Binder variants against a RimI-like enzyme

The target is the ribosomal protein S18 acetylase RimI-like enzyme from Tepidiforma.

Target sequence: MNETGDVSGVSIEEAALCDAVALVRLINLAYRVEDFFKAVDRTSLAEVRACFEREQFLVARDSEDELLGCIRFSAAPPEGHFGMLAVHPDAQGRGIARRLIESVEARCCQAGCRSLTLEVASPRTELLPLYQRFGFRVAGTRPWPDHALHELKQPAHFIVMSKSLTQPPAEGTHG

Starting minibinder sequence: MTEEEREEAEFEIQAMLRELNYLMHEATDAATIAKVKAQYDKIMARVRELGLPLFEDVTQQIWEVFARQHGLPTN

Predicted starting complex, target first:
């Protein structure tokens, strides 16, 4: 049993617009792993503020209120979506991403979504089996947006992954 | 298989998948599509040899989407 370094002291909660600067810093720090194929930051303050208009963020914080991770999502039936999943590099390997994804899935199920989707930048091949373990399957592809092609150091596109969500029974007896 | 052996095997497959993704991005005609199929077959043979079922599944799913998009058989 590993009792050191687990996530027992980590809370998941909704972010507020006042968190936007901290979110930009965390997301861009965590997404440095994409520098080998992208020449620009993952996001900006303007983009994160715009996300709050139609979407939500969950954040993971430690007992000292330090921001360890985040995820952007929408739980608008019939299909939920998430992205900008980020875990601080110093906090990786502690199950924080798993907890954030599971929290989004629960929110989407509660909202009545029949599926949950995400997009993986094609050079991030290590993420494919990760999401497969959570039950996501490859469902399609999308091209990189034309207006953003100048950001790429090499060709890339998005791999769309999807997971079917099962609604719990409203009420029932199980044997 | 040791953890080190598994990590090395997964790293090999990840590199092959990056090449597959590159080839898929560049596929516009029968000749370039044939290169995609060849790389897919190579990955499938290797993941089966190495015993990596999660990579086997995801690779097949990627191929099925590509094949459908191009009107090809999925097997």
């Amino acid at each position: 049993m590993n009792e050191t370094g687990d996530v027992s002291g980590v809370s998941i909660e909704e972010a507020a617009l006042c968190d936007a600067v901290a979110l930009v810093r965390l997301i861009n720090l965590a997404y440095r792993v994409e520098d080998f194929f992208k020449a620009v930051d993952r996001t900006s303050l303007a983009e994160v503020r715009a996300c709050f208009e139609r979407e939500q963020f969950l954040v993971a914080r430690d007992s000292e209120d330090e921001l360890l991770g985040c995820i952007r999502f929408s739980a608008a039936p019939p299909e939920g979506h998430f992205g900008m999943l980020a875990v601080h590099p110093d906090a990786q390997g502690r199950g924080i991403a798993r907890r954030l994804i599971e929290s989004v899935e629960a929110r989407c199920c509660q909202a009545g979504c029949r599926s949950l989707t995400l997009e993986v930048a094609s050079p991030r091949t290590e993420l494919l089996p990760l999401y497969q373990r959570f039950g996501f399957r490859v469902a399609g592809t999308r091209p990189w947006p034309d207006h953003a092609l100048h950001e790429l150091k090499q060709p890339a596109h998005f791999i769309v992954m999807s997971k079917s969500l099962t609604q719990p029974p409203a009420e029932g007896t199980h044997g | 298989m040791t953890e080190e052996e598994r990590e090395e095997a997964e790293f090999e497959i990840q590199a092959m998948l990056r090449e597959l993704n590159y080839l898929m991005h560049e596929a516009t005609d029968a000749a370039t599509i044939a290169k995609v199929k060849a790389q897919y077959d190579k990955i499938m043979a290797r993941v089966r040899e190495l015993g990596l079922p999660l990579f086997e599944d995801v690779t097949q799913q990627i191929w099925e989407v590509f094949a459908r998009q191009h009107g090809l058989p999925t097997n």

All structures and outcomes described here are computed predictions, not experimental measurements.

Variant 1. Q: Judge the binder mutation isoleucine 62 to valine: does predicted binding drop? A: Yes, it drops, and the starting design remains the baseline. Ile62, on the binder's third helix, rests against the target's Val138. With valine, one carbon smaller, no reliable complex emerges, which suggests that this position needs enough nonpolar bulk to reach the target's strand.

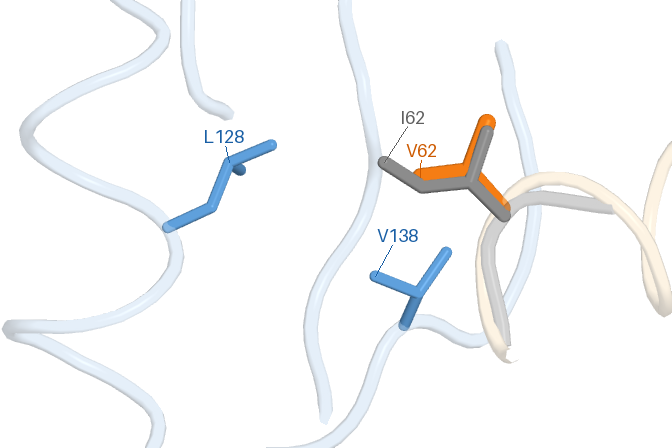
Isoleucine 62 to valine, with the old side chain in gray, the new one in orange and target residues Leu128 and Val138 in blue. Here and below, any dashes link polar atoms that lie close in one sampled model; some don't hold up in repeat predictions, and the text doesn't count them.

Variant 2. Q: Is the target predicted to be bound less tightly after glutamine 69 to glutamate? A: No, more tightly, and this becomes the baseline. Gln69, on the third helix, hydrogen bonds to the target's Thr141, whereas Glu69 only grazes it, so the local contacts do not explain the gain. Elsewhere, binder Gln14 adds a backbone hydrogen bond with target Thr125, and binder Asn21 meets target His157.

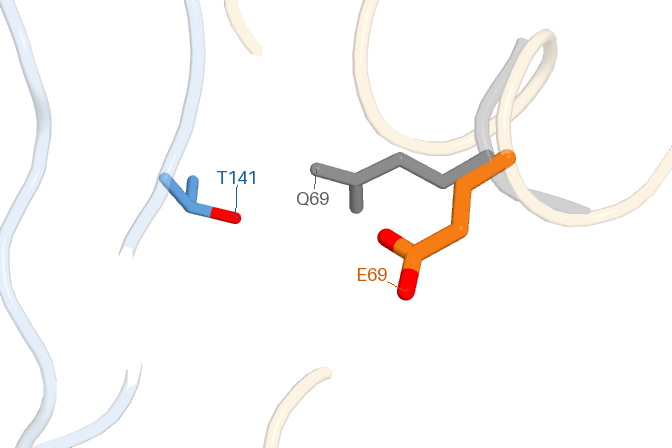
Glutamine 69 to glutamate, beside the target's Thr141.

Variant 3. Q: With phenylalanine 55 to tryptophan and isoleucine 62 to leucine, is predicted binding stronger or weaker than the baseline's? A: Stronger, and both third-helix mutations carry forward. Trp55 keeps the contact with the target's Pro129 and extends to its Thr125. Leu62 still meets the target's Val138 and also reaches its Ile159. Fuller nonpolar packing is a plausible cause, though neither mutation can be credited alone.

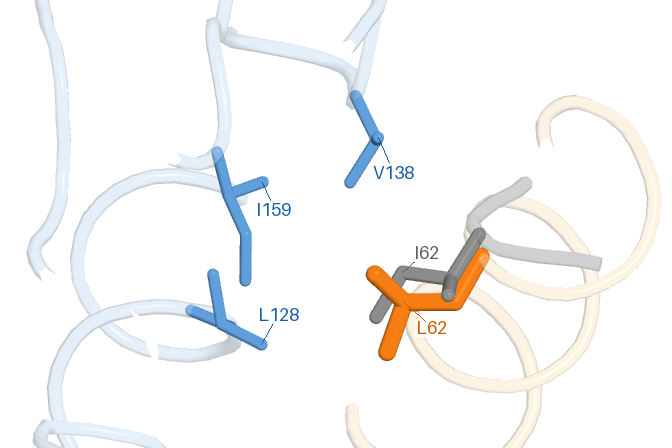
Isoleucine 62 to leucine, with the target's Leu128, Val138 and Ile159.

Variant 4. Q: Judge glutamine 14 to tyrosine, asparagine 21 to threonine and glutamine 61 to aspartate together: does modelled binding drop? A: Yes, sharply, so the baseline stands. On the first helix, Tyr14 adds packing against target Thr125, but Thr21 lacks asparagine's hydrogen bond to the backbone of target Ser122. On the third, Asp61 trades hydrogen bonds to the target's Gln132 and Val138 backbone for a salt bridge with its Arg137. The lost bonds may outweigh the new contacts.

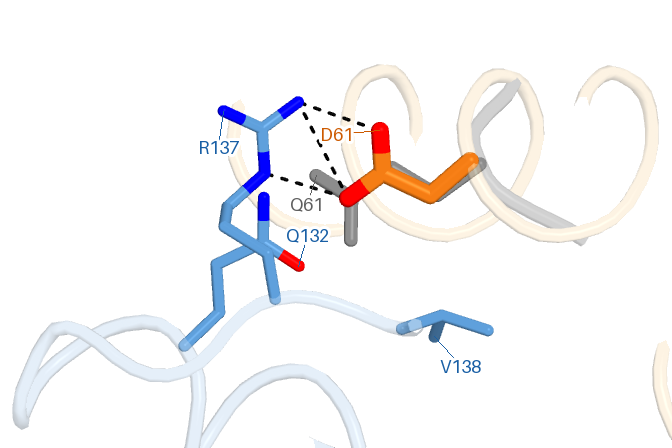
Glutamine 61 to aspartate, with the target's Gln132, Arg137 and Val138.

Variant 5. Q: Should we expect a looser hold on the target after asparagine 21 to serine and leucine 62 to proline? A: Yes, a far looser one is predicted, and neither is kept. In the baseline, Asn21 bonds to the backbone of target Ser122, and Leu62 lies against target Val138 and Ile159. The variant cannot be placed with confidence. Proline lacks the backbone hydrogen that a helix relies on and may distort the third helix, though serine could contribute to the loss.

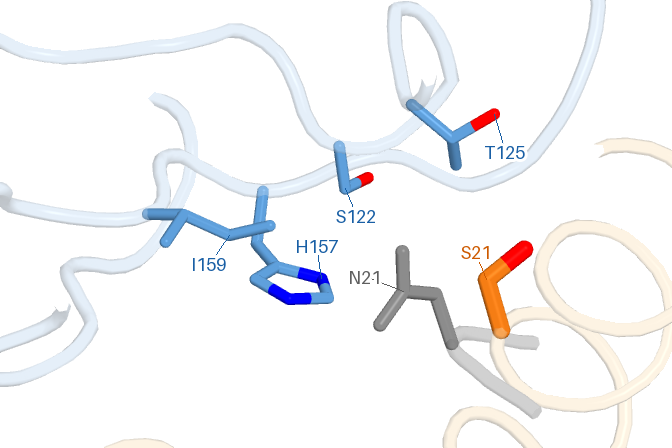
Asparagine 21 to serine, laid onto the baseline's pose near the target's Ser122, Thr125, His157 and Ile159.

Variant 6. Q: Does glutamate 26 to methionine make a stronger or weaker predicted binder? A: Stronger, and Met26 joins the baseline. Both side chains merely brush the target's Pro155 from the first helix, while neighboring binder His25 gains a hydrogen bond to target His157. An uncharged residue may sit more comfortably beside this loop, but the direct contacts leave the cause open.

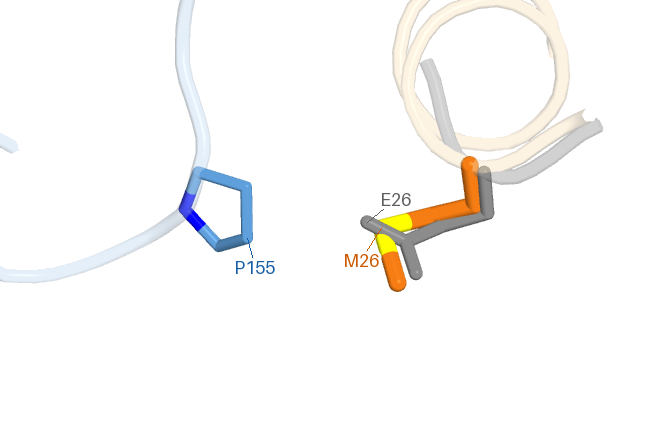
Glutamate 26 to methionine, near the target's Pro155.

Variant 7. Q: Judge leucine 62 to alanine: does computed binding drop? A: Yes, steeply, and Leu62 stays. Leucine spans the target's Val138 and Ile159, while the alanine variant has no dependable bound structure. A lone methyl group probably cannot cover this hydrophobic patch, in line with the result for valine.

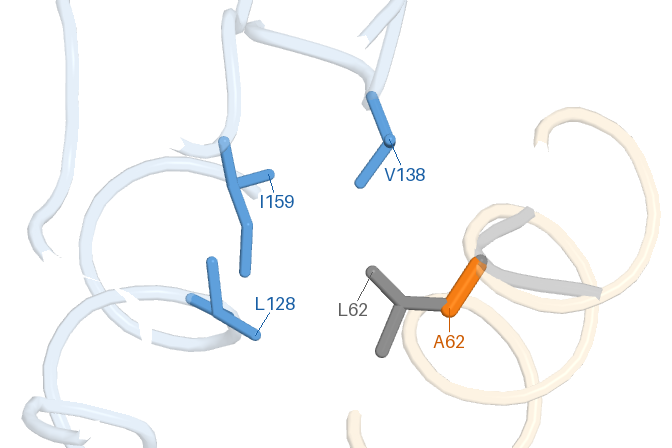
Leucine 62 to alanine, laid onto the baseline's pose with the target's Leu128, Val138 and Ile159.

Variant 8. Q: Will the modelled hold on the target loosen after asparagine 21 to tyrosine? A: Yes, greatly, so Asn21 stays. Tyr21 touches the target's Ser122, Thr125, His157 and Ile159, but gives up the hydrogen bond to the Ser122 backbone. Binder Tyr22 and His25 also lose their packing against target Pro155. The large ring may wedge the first helix away from that loop, so more contacts at one position need not help the whole.

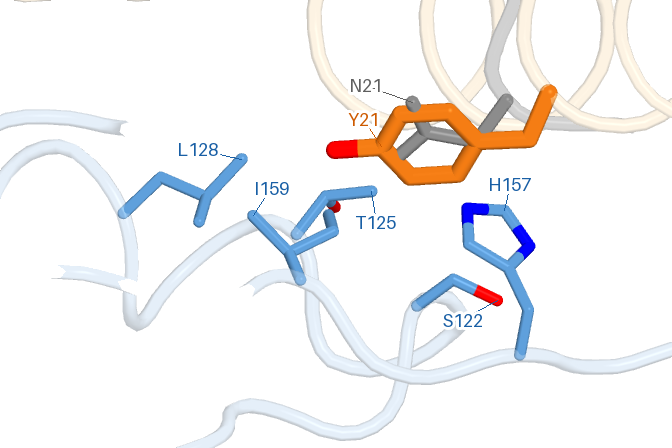
Asparagine 21 to tyrosine, among the target's Ser122, Thr125, His157 and Ile159.

Variant 9. Q: With glutamine 14 to arginine and leucine 54 to glutamate, is predicted binding stronger or weaker? A: Neither, it is about on par, and the baseline is unchanged. Arg14 and, on the third helix, Glu54 form salt bridges with the target's Glu126 and Arg133 respectively, which the old residues already touch. Such charge pairs may only just repay the cost of shedding water, or the two mutations may offset each other.

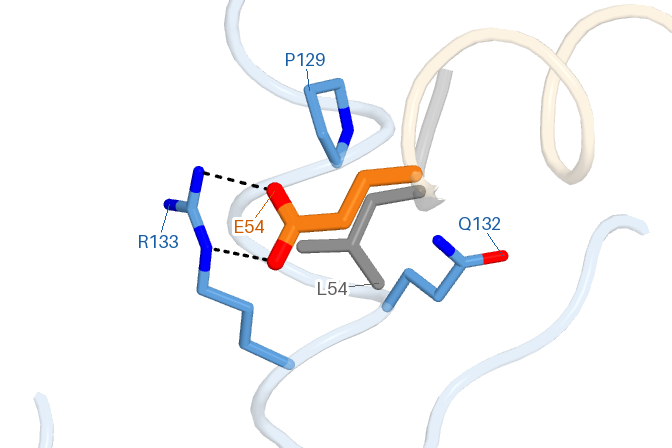
Leucine 54 to glutamate, with the target's Pro129, Gln132 and Arg133.

Variant 10. Q: Judge glutamate 69 to arginine: does predicted binding drop? A: Yes, it drops, and Glu69 stays. In the current baseline Glu69 hydrogen bonds to the target's Thr141, and Arg69 does too. Farther off, binder His25 loses its packing against target Pro155 and Ala156 and its bond to His157. A negative charge may suit position 69, though the Thr141 contact does not show why.

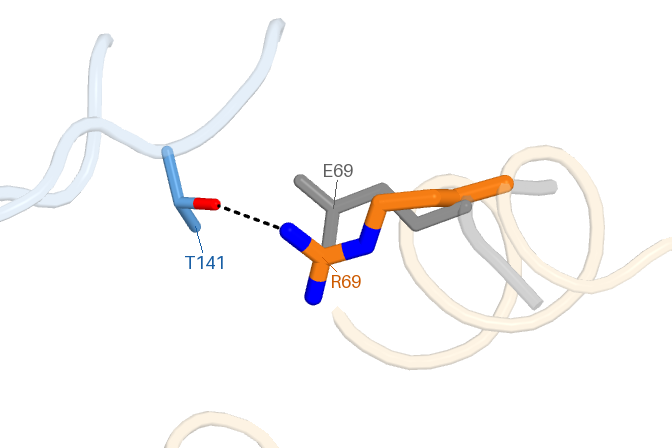
Glutamate 69 to arginine, beside the target's Thr141.

Variant 11. Q: Is the target expected to be bound less tightly after valine 58 to isoleucine and glutamate 69 to glutamine? A: Yes, less tightly, and the pair is set aside. On the third helix, Ile58 keeps valine's contacts with the target's Leu128 and Gln132 and adds its Pro129. Gln69 still bonds to target Thr141. These contacts show no obvious defect, but variant 2 makes the return to glutamine the likelier cause.

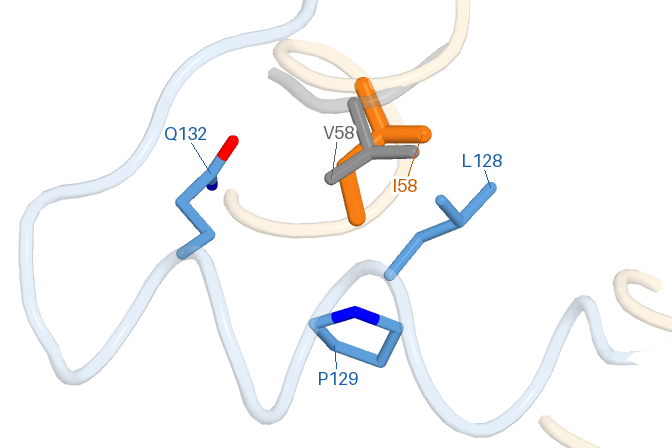
Valine 58 to isoleucine, with the target's Leu128, Pro129 and Gln132.

Variant 12. Q: Do arginine 18 to leucine and glutamine 61 to methionine give a stronger or weaker modelled binder? A: Much weaker, so the baseline holds. From the first helix, Arg18 touches the target's Phe36 and Thr125, bonds to its Pro123 backbone and forms a salt bridge with its Glu126. Leu18 only leans on Pro123. Met61 stays against the target's strand but loses the hydrogen bonds to target Gln132 and Val138. Packing seems a poor substitute for polar bonds at one or both sites.

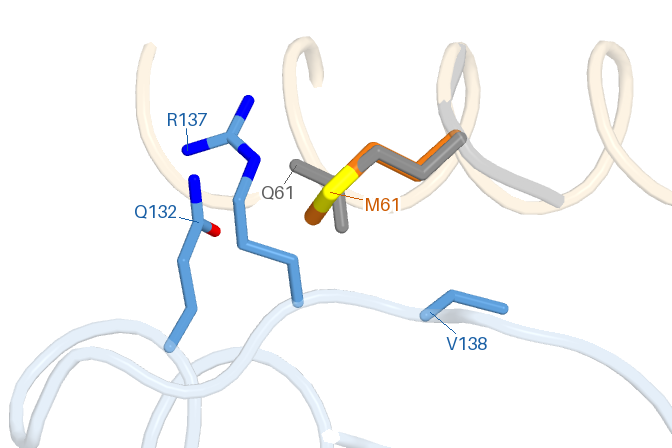
Glutamine 61 to methionine, with the target's Gln132, Arg137 and Val138.

Variant 13. Q: Judge arginine 18 to glutamate with leucine 54 to arginine: does computed binding drop? A: Yes, it drops, and neither is kept. Glu18 loses the salt bridge to the target's Glu126 and hardly reaches its Pro123 and Thr125. Arg54 adds contact with target Gln132 but brings a positive charge close to target Arg133. Mismatched charge at either site could account for the decline.

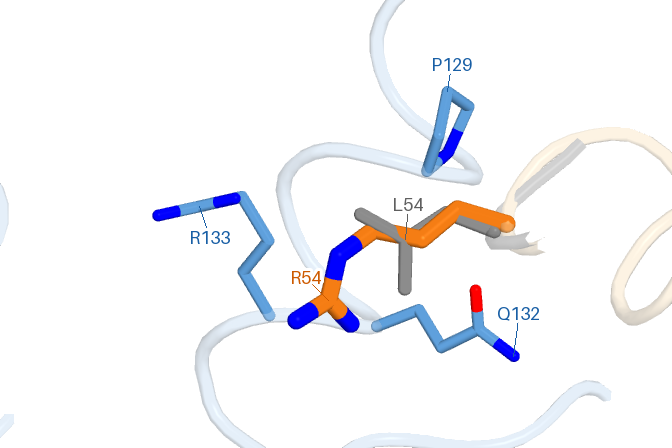
Leucine 54 to arginine, with the target's Pro129, Gln132 and Arg133.

Variant 14. Q: Will predicted binding be less tight after valine 58 to tyrosine? A: Yes, far less tight, and Val58 stays. Tyr58 still meets the target's Leu128 but exchanges its Gln132 for its Val138. Binder Gln61 loses the hydrogen bond to Gln132, although binder Asp57 gains a salt bridge with target Arg137. The ring is probably too bulky here and disturbs its neighbors.

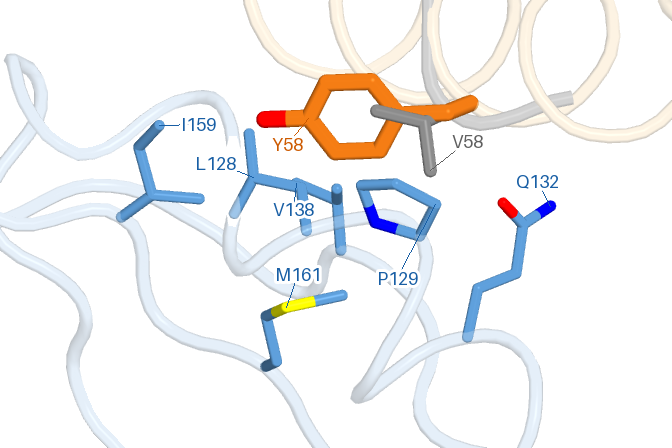
Valine 58 to tyrosine, among the target's Leu128, Pro129, Gln132, Val138, Ile159 and Met161.

Variant 15. Q: With glutamine 61 to phenylalanine and leucine 62 to glutamine, is expected binding stronger or weaker? A: Far weaker, leaving the baseline in place. No trustworthy complex is obtained, so any explanation rests on chemistry. Phenylalanine cannot supply Gln61's hydrogen bonds to target Gln132 and Val138, and Gln62 would press a polar amide against the target's nonpolar Val138 and Ile159.

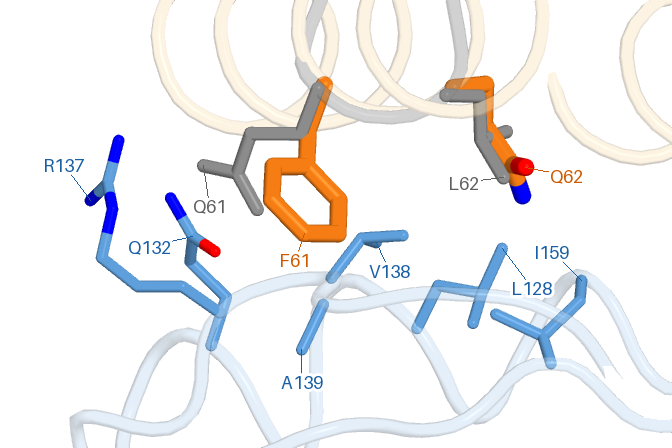
Glutamine 61 to phenylalanine and leucine 62 to glutamine, laid onto the baseline's pose near the target's Gln132, Arg137, Val138 and Ile159.

Variant 16. Q: Judge leucine 54 to phenylalanine: does modelled binding drop? A: Yes, by a wide margin, and Leu54 stays. Phe54 keeps leucine's contact with the target's Arg133 and adds its Gln132. Meanwhile binder Val58 loses touch with Gln132, and binder His25 no longer packs against target His157. The rigid ring may shift how the binder sits.

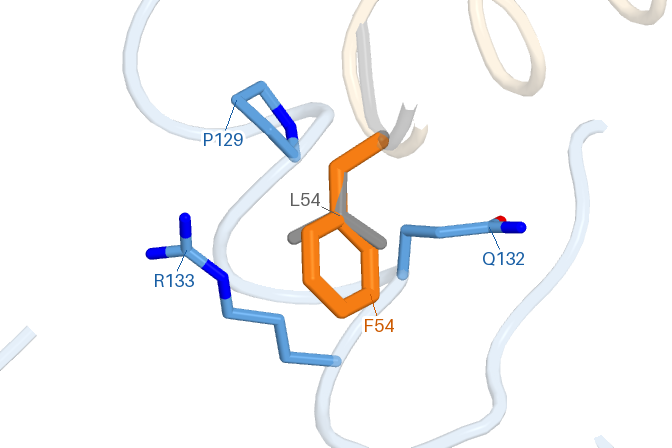
Leucine 54 to phenylalanine, with the target's Pro129, Gln132 and Arg133.

Variant 17. Q: Is the target predicted to be bound less tightly after leucine 54 to valine? A: No, about equally tightly, and the baseline keeps leucine. Val54 lies against the target's Pro129 and Gln132 instead of its Arg133. One set of contacts appears to replace the other, suggesting that this site accepts a smaller side chain more readily than a ring.

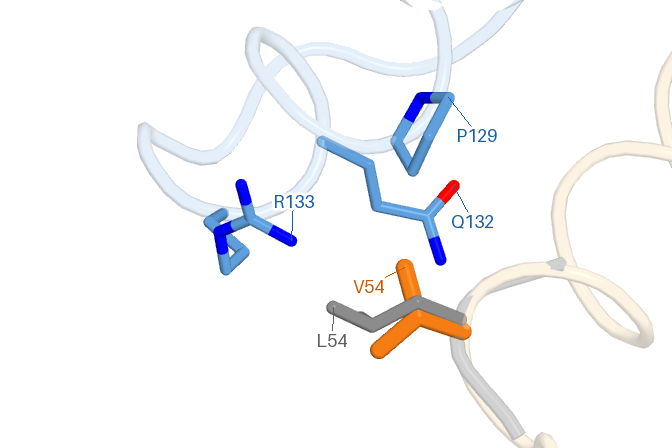
Leucine 54 to valine, with the target's Pro129, Gln132 and Arg133.

Variant 18. Q: Do histidine 25 to serine, tryptophan 55 to phenylalanine and valine 58 to isoleucine make a stronger or weaker predicted binder? A: Stronger, and all three carry forward. Ser25 no longer packs against the target's His157, yet still hydrogen bonds to it and touches the adjacent Pro155 and Ala156. Phe55 keeps target Pro129 but releases target Thr125, while Ile58 keeps target Leu128 and moves from target Gln132 to Pro129. Binder Gln14 gains hydrogen bonds to the target's Thr125 and Glu126 backbone. The smaller residues at 25 and 55 may let the first helix settle better, but the individual effects cannot be separated.

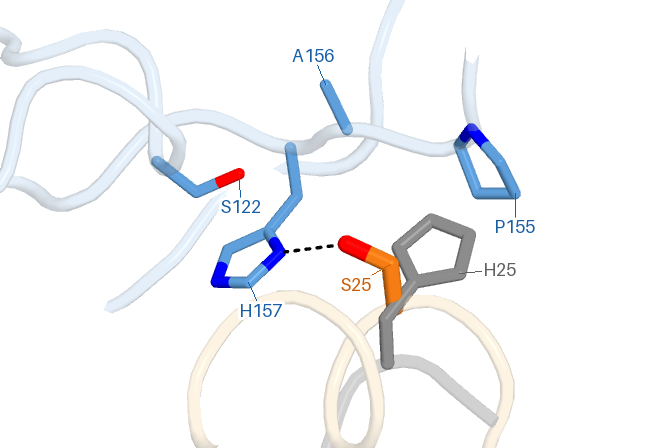
Histidine 25 to serine, with the target's Ser122, Pro155, Ala156 and His157.

Variant 18 is the best design overall, with a confidently modelled interface and far better predicted binding than the start. It differs from the start by Ser25, Met26, Ile58, Leu62 and Glu69.

Final sequence: MTEEEREEAEFEIQAMLRELNYLMSMATDAATIAKVKAQYDKIMARVRELGLPLFEDITQQLWEVFAREHGLPTN

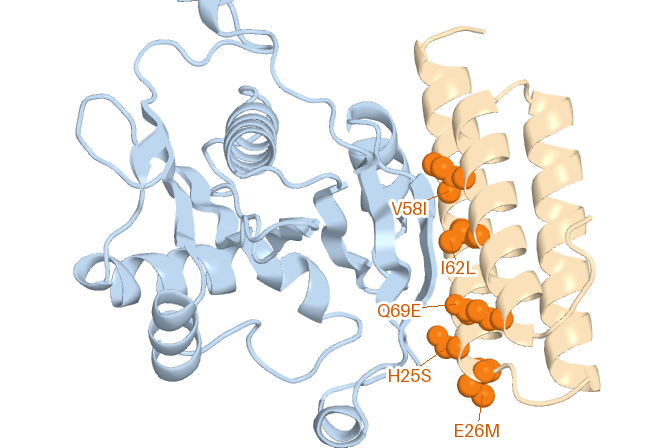
The whole final complex, with the target in pale blue, the binder in pale orange and side chains that differ from the start as orange spheres.

Against this target, the predictions favor a third helix with medium-sized aliphatic side chains at its center: leucine at 62 against the target's Val138 and Ile159, and isoleucine or valine at 58 against its Leu128. Binder Phe55 and Val65 extend this nonpolar surface, and position 54 accepts leucine or valine. Glutamate is preferred at 69, beside target Thr141.

Around that center, they favor keeping polar partners for the target's backbone and side chains: glutamine at binder positions 14 and 61, arginine at 18 and asparagine at 21, although most of that evidence comes from combined mutations. Near the target's Pro155 loop, methionine is preferred to glutamate at 26, and serine suffices at 25 to bond with target His157. The predictions argue against small residues at 62 and aromatic rings at 21, 54 or 58. Less certainly, they also disfavor proline or a polar residue at 62, nonpolar residues at 61, and like charges facing the target's Glu126 or Arg133.